Side-chain swaps in a minibinder against the ferric uptake regulation protein

Target, the ferric uptake regulation protein of Synechococcus elongatus: MPTVTVSSLSAVRVAALRSALEQAGYRLTPQRYWIAEIFEGLAQGEHLSAIDLQRHLSDRQTPLSKSTIYRSLESLCHAAWLRCITLDRKQRCYELNREGTHYHLTCLHCQAVIEFLDDRVIHLSEGIADRYGFQLLNCQLLIMGICAACRY

Starting minibinder, 93 residues: MRIVVEEPSGSRAELVQDPDEPDLFTLTMNYPIEVTDMLGARVLVEKELRLRRRGDEATVRAFTQESFDRPAVLLQPIVDERMAEFDRRALGQ

Backbone model:
Amino acid sequence: MPTVTVSSLSAVRVAALRSALEQAGYRLTPQRYWIAEIFEGLAQGEHLSAIDLQRHLSDRQTPLSKSTIYRSLESLCHAAWLRCITLDRKQRCYELNREGTHYHLTCLHCQAVIEFLDDRVIHLSEGIADRYGFQLLNCQLLIMGICAACRY
Amino acid sequence: MRIVVEEPSGSRAELVQDPDEPDLFTLTMNYPIEVTDMLGARVLVEKELRLRRRGDEATVRAFTQESFDRPAVLLQPIVDERMAEFDRRALGQ
Repeated sequence: MPTVTVSSLSAVRVAALRSALEQAGYRLTPQRYWIAEIFEGLAQGEHLSAIDLQRHLSDRQTPLSKSTIYRSLESLCHAAWLRCITLDRKQRCYELNREGTHYHLTCLHCQAVIEFLDDRVIHLSEGIADRYGFQLLNCQLLIMGICAACRY
Repeated sequence: MRIVVEEPSGSRAELVQDPDEPDLFTLTMNYPIEVTDMLGARVLVEKELRLRRRGDEATVRAFTQESFDRPAVLLQPIVDERMAEFDRRALGQ
């Protein structure tokens, strides 16, 4: 039985999740956090049905009722954190909405941080993984430099 | 089973066999990369990959070796663009 081991969401990701949920009229609950955490640990392009998700939650000793799972998935989709996908016209699945996947760049001097989007980061990693038959679970990138304001 | 490979550069690969599925492996790679941007400044990049596969150790070792050999070169254009954007934001442009 596969076990998904996920790191806790970063403080930045938690703040983004809370903000997305609140803008859609929901609050961040433990149940929604646990579900979001599972999706953050999935490989690019992976998706889960509600039944798959229920199994992952049970494996982590945090089982949820079917109704709670569906309500949580609905809130996360309404917040645009997840996308609902229909496969083969029959099965609803869900995936992390990765169009806004962000990486970080920071100044080592003033500690300013920006987030950026760059599909090349994940595409490069997927290409290497696919060559050897690996499934990419996660790719993190942090760029650390000294910004123009601090160089002078 | 747990195998750790460390390079003198500070790069590290950790292969872990799933305790419940002996043919399932998780590979975590962490590596520090140092590049020089378009303006000649030192830029540090930390990259982490987490990968999963069924199979054998030999395939994981081959992938690990390729990853250590290629990522800095492939990341250079991304670093150049993002640092230029970072500088523009820092200067209010």

The binder's fourth strand pairs with a target strand running from Q135 to M144. Its helix lies across the target helix spanning R120 to Y132 and reaches a patch around target L105, I114 and C147. All structures and binding effects here come from computation, not experiment. Each trial is compared with the baseline, the best design so far.

Does the L39→Y variant gain or lose predicted affinity? It gains affinity in the model and becomes the baseline. Leucine and tyrosine alike only graze target R151 from this binder loop, so their contacts do not explain the gain. Binder D37 acquires a salt bridge to R151, though its contribution is uncertain.

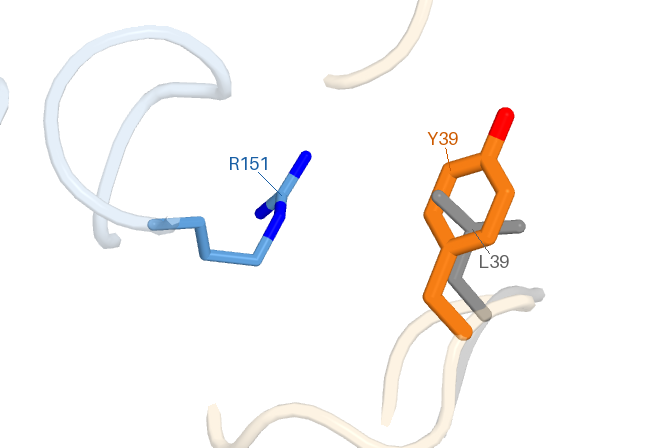
L39→Y near target R151, with the old side chain gray, the new one orange and the target blue. These views use one predicted model apiece and draw its polar contacts as dashes; the discussion ignores those that don't recur across predictions.

Is the R82→E variant predicted to bind less well than the baseline? Yes, far less well. Arginine in the binder helix rests against target F116 and forms a salt bridge with D118. Glutamate gives up both and meets target V121 in a shifted pose. A negative charge probably suits the neighborhood of acidic D118 poorly.

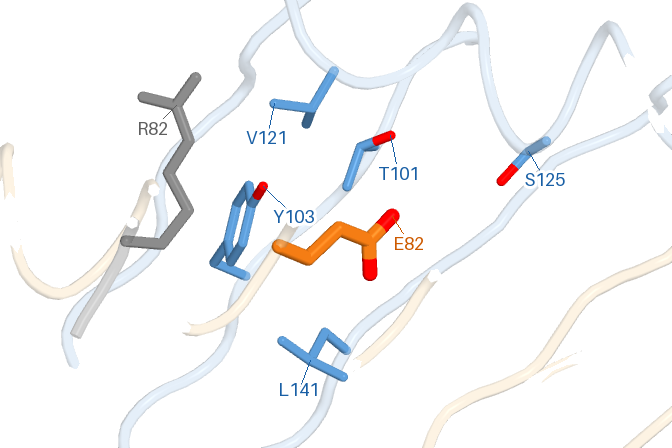
R82→E with target Y103, V121, S125 and L141.

Does D69→A do anything to predicted binding at all? Yes, it weakens it. Aspartate in the binder helix forms a salt bridge with target R131, while alanine makes no lasting contact. The missing charge pair is the likely cost, and D69 stays.

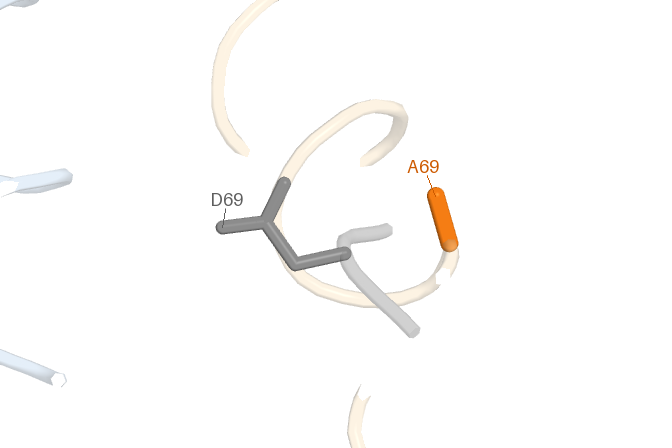
D69→A, with no target residue near enough to draw.

Does computed binding rise after T36→S, R52→K and F86→L together? No, it stays about flat, and the baseline stands. Binder position 36, in the third strand, has no stable target contact either way. On the fourth strand, K52 makes its backbone hydrogen bond with target G133 instead of Q135 as the pose shifts. In the helix, L86 keeps much of phenylalanine's packing but loses target T106 and A112. The combined result cannot show whether each swap is harmless.

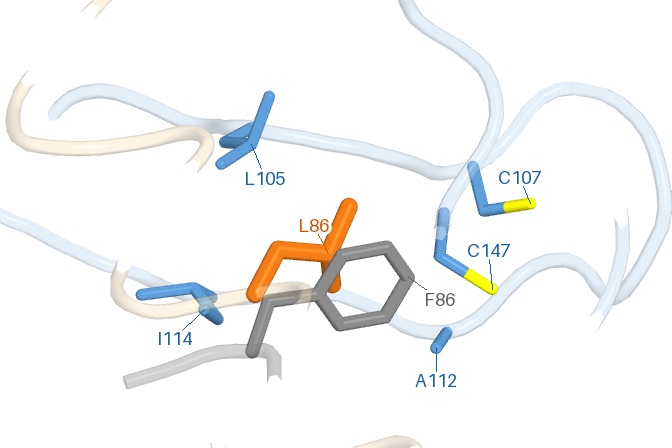
F86→L among target L105, C107, A112, I114 and C147.

Does R52→K alone gain or lose affinity? It is predicted to lose affinity. Lysine keeps the backbone pairing with target Q135 and the packing against L137, but lacks arginine's additional hydrogen bond to Q135. That bond may matter, with its loss masked in the previous trial by the other swaps or the altered pose.

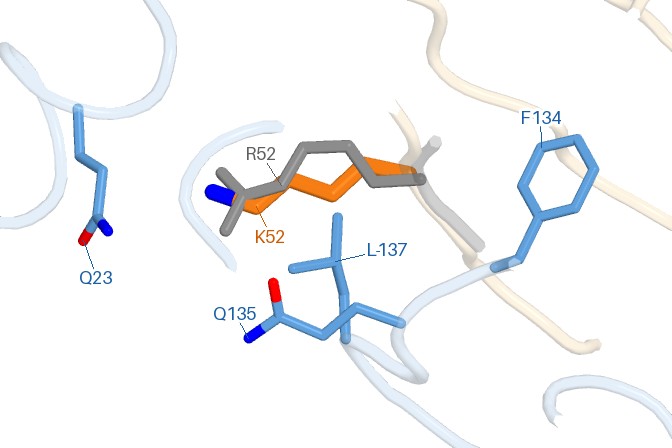
R52→K beside target F134, Q135 and L137.

Does a variant with D37→F, I78→Q and R82→I bind less well than the baseline? Yes, it is expected to bind far less well. In the baseline, binder D37 and R82 form salt bridges with target R151 and D118, while binder I78 lies against target D118, R120 and V121. The variant cannot be placed reliably, so its contacts are unknown and no single swap can be blamed.

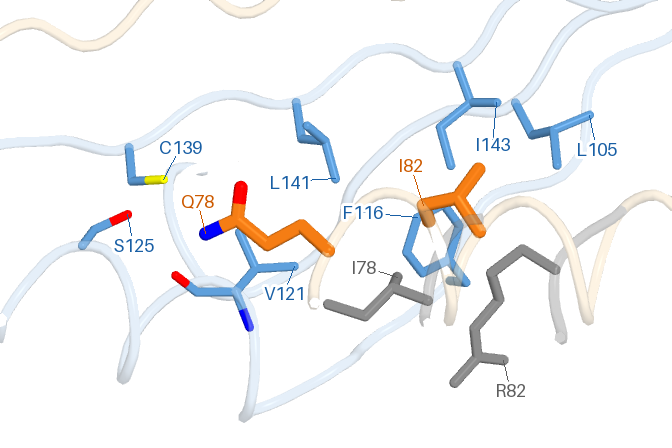
R82→I and I78→Q laid onto the baseline pose, near target F116, V121, L141 and I143.

Does L27→K have any effect on modelled binding? Yes, it weakens it greatly. Leucine on the binder's third strand touches target F134, whereas the lysine variant yields no trustworthy pose. A charge is plausibly hard to accommodate in this nonpolar spot, either at the interface or within the binder's own fold.

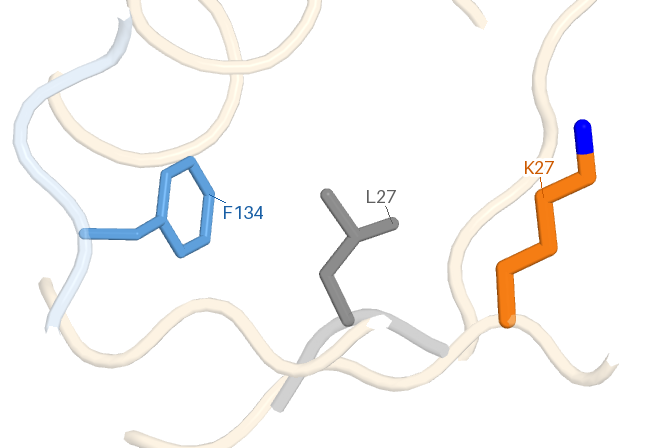
L27→K laid onto the baseline pose, beside target F134.

Does predicted binding rise after R82→L? No, it falls steeply. Leucine still lies against target F116 and D118 and also reaches I143, but it cannot form arginine's salt bridge. Since glutamate also fares badly, this binder position seems to favor a long, positive side chain, and nonpolar packing appears a poor substitute.

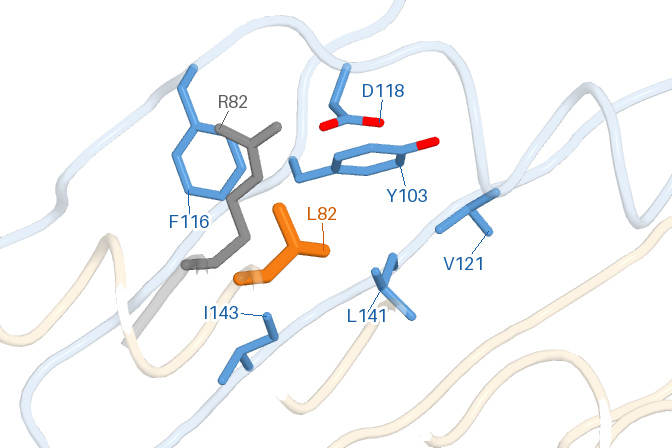
R82→L among target F116, D118, V121 and I143.

Does the R53→G variant gain or lose affinity? Neither; predicted affinity is roughly conserved, and the swap is not kept. Arginine on the binder's fourth strand donates a hydrogen bond to the backbone of target Y132 and leans on F134. Glycine only brushes G133 and F134. Either the old contacts add little, or new packing by binder L49 and E66, on target L136 and I128 respectively, compensates.

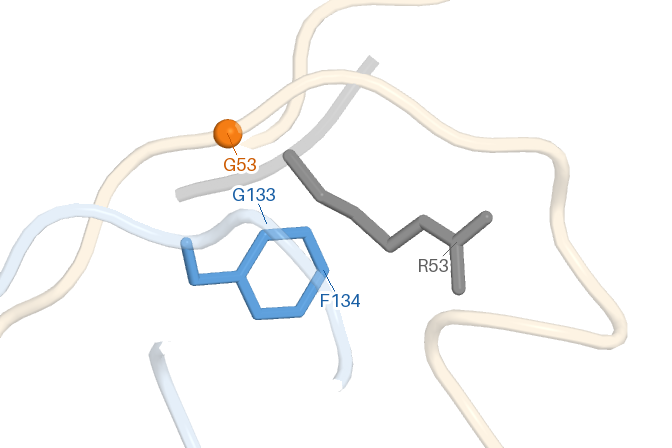
R53→G next to target G133 and F134.

Is a variant with Y31→W, R52→V and E81→D expected to bind less well? No, about as well, so the baseline is unchanged. Binder W31, in the third strand, reaches target I128 where tyrosine has no steady partner. Binder V52 keeps the backbone pairing with target Q135 but drops the additional hydrogen bond, and D81 in the binder helix preserves a salt bridge to target R120. Gains and losses may cancel.

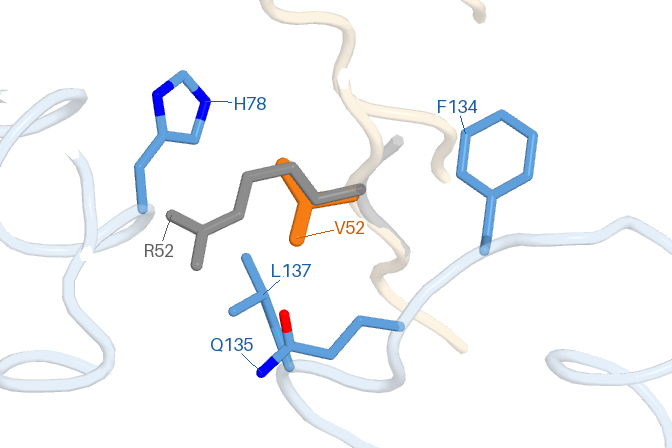
R52→V beside target F134, Q135 and L137.

Does F86→I change computed binding at all? Yes, it weakens it. Both side chains touch target L105, T106, C107, A112, I114 and C147, so the contacts do not account for the loss. Isoleucine branches close to the backbone and may fit the binder helix or this patch less comfortably.

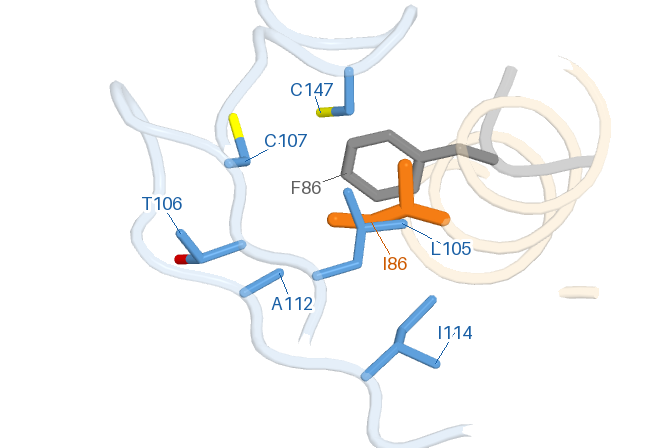
F86→I against target L105, T106, C107, A112, I114 and C147.

Does modelled binding rise after R89→W? No, it stays essentially flat, and R89 remains. Near the end of the binder helix, tryptophan keeps arginine's contact with target I114 and adds A112, while binder D37 loses its salt bridge to target R151. The extra bulk brings no evident net benefit.

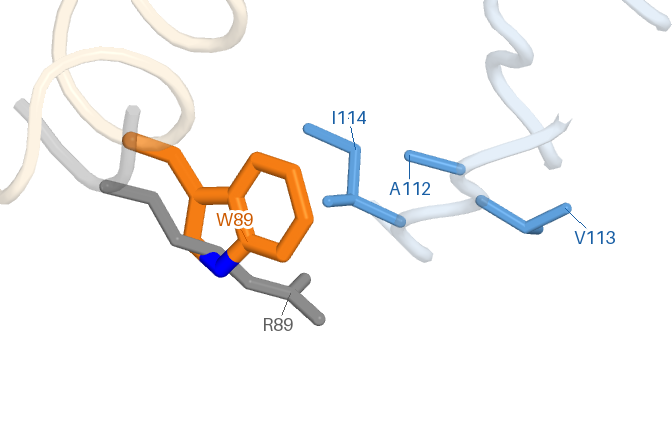
R89→W near target A112, V113 and I114.

Does the P71→F variant gain or lose affinity? It gains predicted affinity and becomes the baseline, carrying Y39 with it. Proline in the binder helix has no persistent target contact, while phenylalanine settles against target L124 and S125. Covering this face of the target helix probably helps, and removing proline may also steady the binder helix. Elsewhere, binder F25 replaces L27 against target F134, and binder D37 loses its salt bridge.

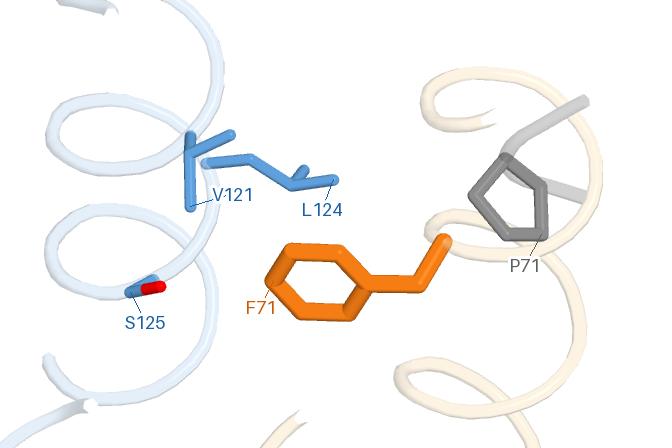
P71→F with target V121, L124 and S125.

Does a variant with Y39→S, K47→V and R53→G bind less well than this baseline? No, it is predicted to bind better, and all three swaps carry forward. Binder S39 forms a hydrogen bond with target Y152, where tyrosine has no steady contact. On the fourth strand, V47 meets target I143, replacing lysine's packing on V121 and L141 and its bond to the Q140 backbone. Binder G53 gives up the bond to target Y132 and only skims F134 through L137.

The pose shifts too: binder D37 engages target R151 and Y152, and binder L44 loses its backbone pairing with target M144. Valine suits both a strand and a nonpolar neighbor, but the gain cannot be assigned to any one swap.

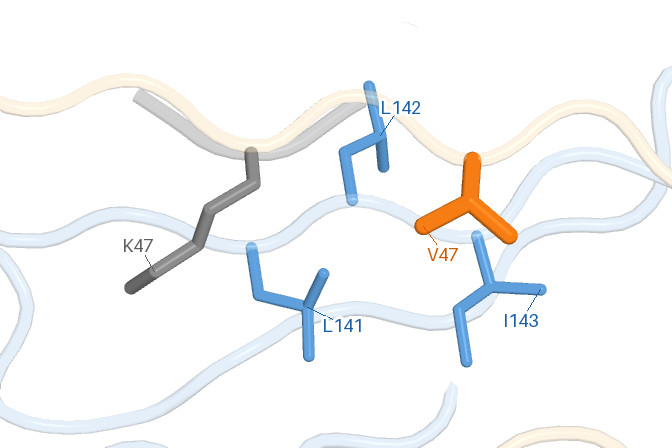
K47→V beside target L141, L142 and I143.

Does F86→L alone do anything to predicted binding? Not really, it is about neutral, and F86 stays. Leucine holds target L105, I114 and C147 while releasing T106, C107 and A112, which suggests that an aromatic ring is optional. Binder R82 also loses its salt bridge to target D118 and gains contact with I143, so that bridge alone may not explain the preference for arginine.

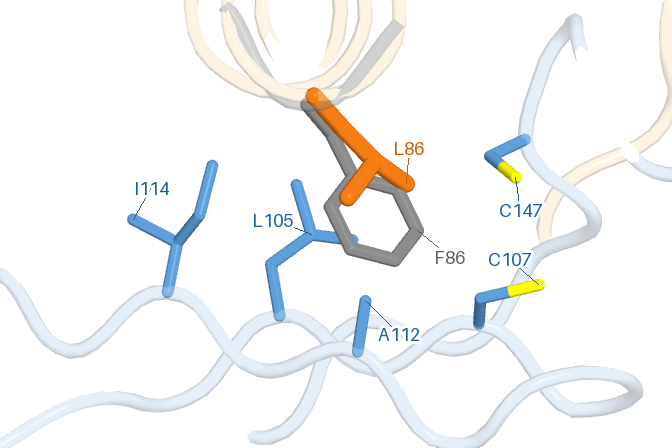
F86→L with target L105, C107, A112, I114 and C147.

The best design overall differs from the start by L39→S, K47→V, R53→G and P71→F, and is predicted to bind far better: MRIVVEEPSGSRAELVQDPDEPDLFTLTMNYPIEVTDMSGARVLVEVELRLRGRGDEATVRAFTQESFDRFAVLLQPIVDERMAEFDRRALGQ

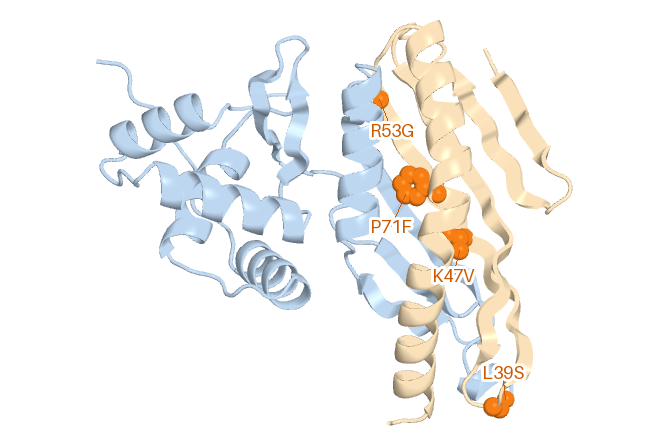
The whole complex, with the target pale blue, the binder pale orange and the side chains that differ from the start as orange spheres.

The predictions favor a binder that pairs a strand with the target's and covers the adjoining nonpolar surface. In the best design, binder E46, E48, R50, R52 and R54 supply the backbone pairing, while V45, V47, L49 and L51 lay nonpolar side chains along target I143, L141, C139 and L136. On the binder helix, F63 covers target I128 and F134, and phenylalanine is favored over proline at 71, against target L124 and S125. Binder position 86 accepts phenylalanine or leucine. Serine at 39, valine at 47 and glycine at 53 are favored as a set.

Among the binder's charged positions, the predictions favor arginine at 82 near target F116 and D118 and, at least in the earlier pose, aspartate at 69 and arginine at 52. They disfavor isoleucine at 86, alanine at 69 and a lone swap to lysine at 52, and they weigh most heavily against lysine at 27 and glutamate or leucine at 82.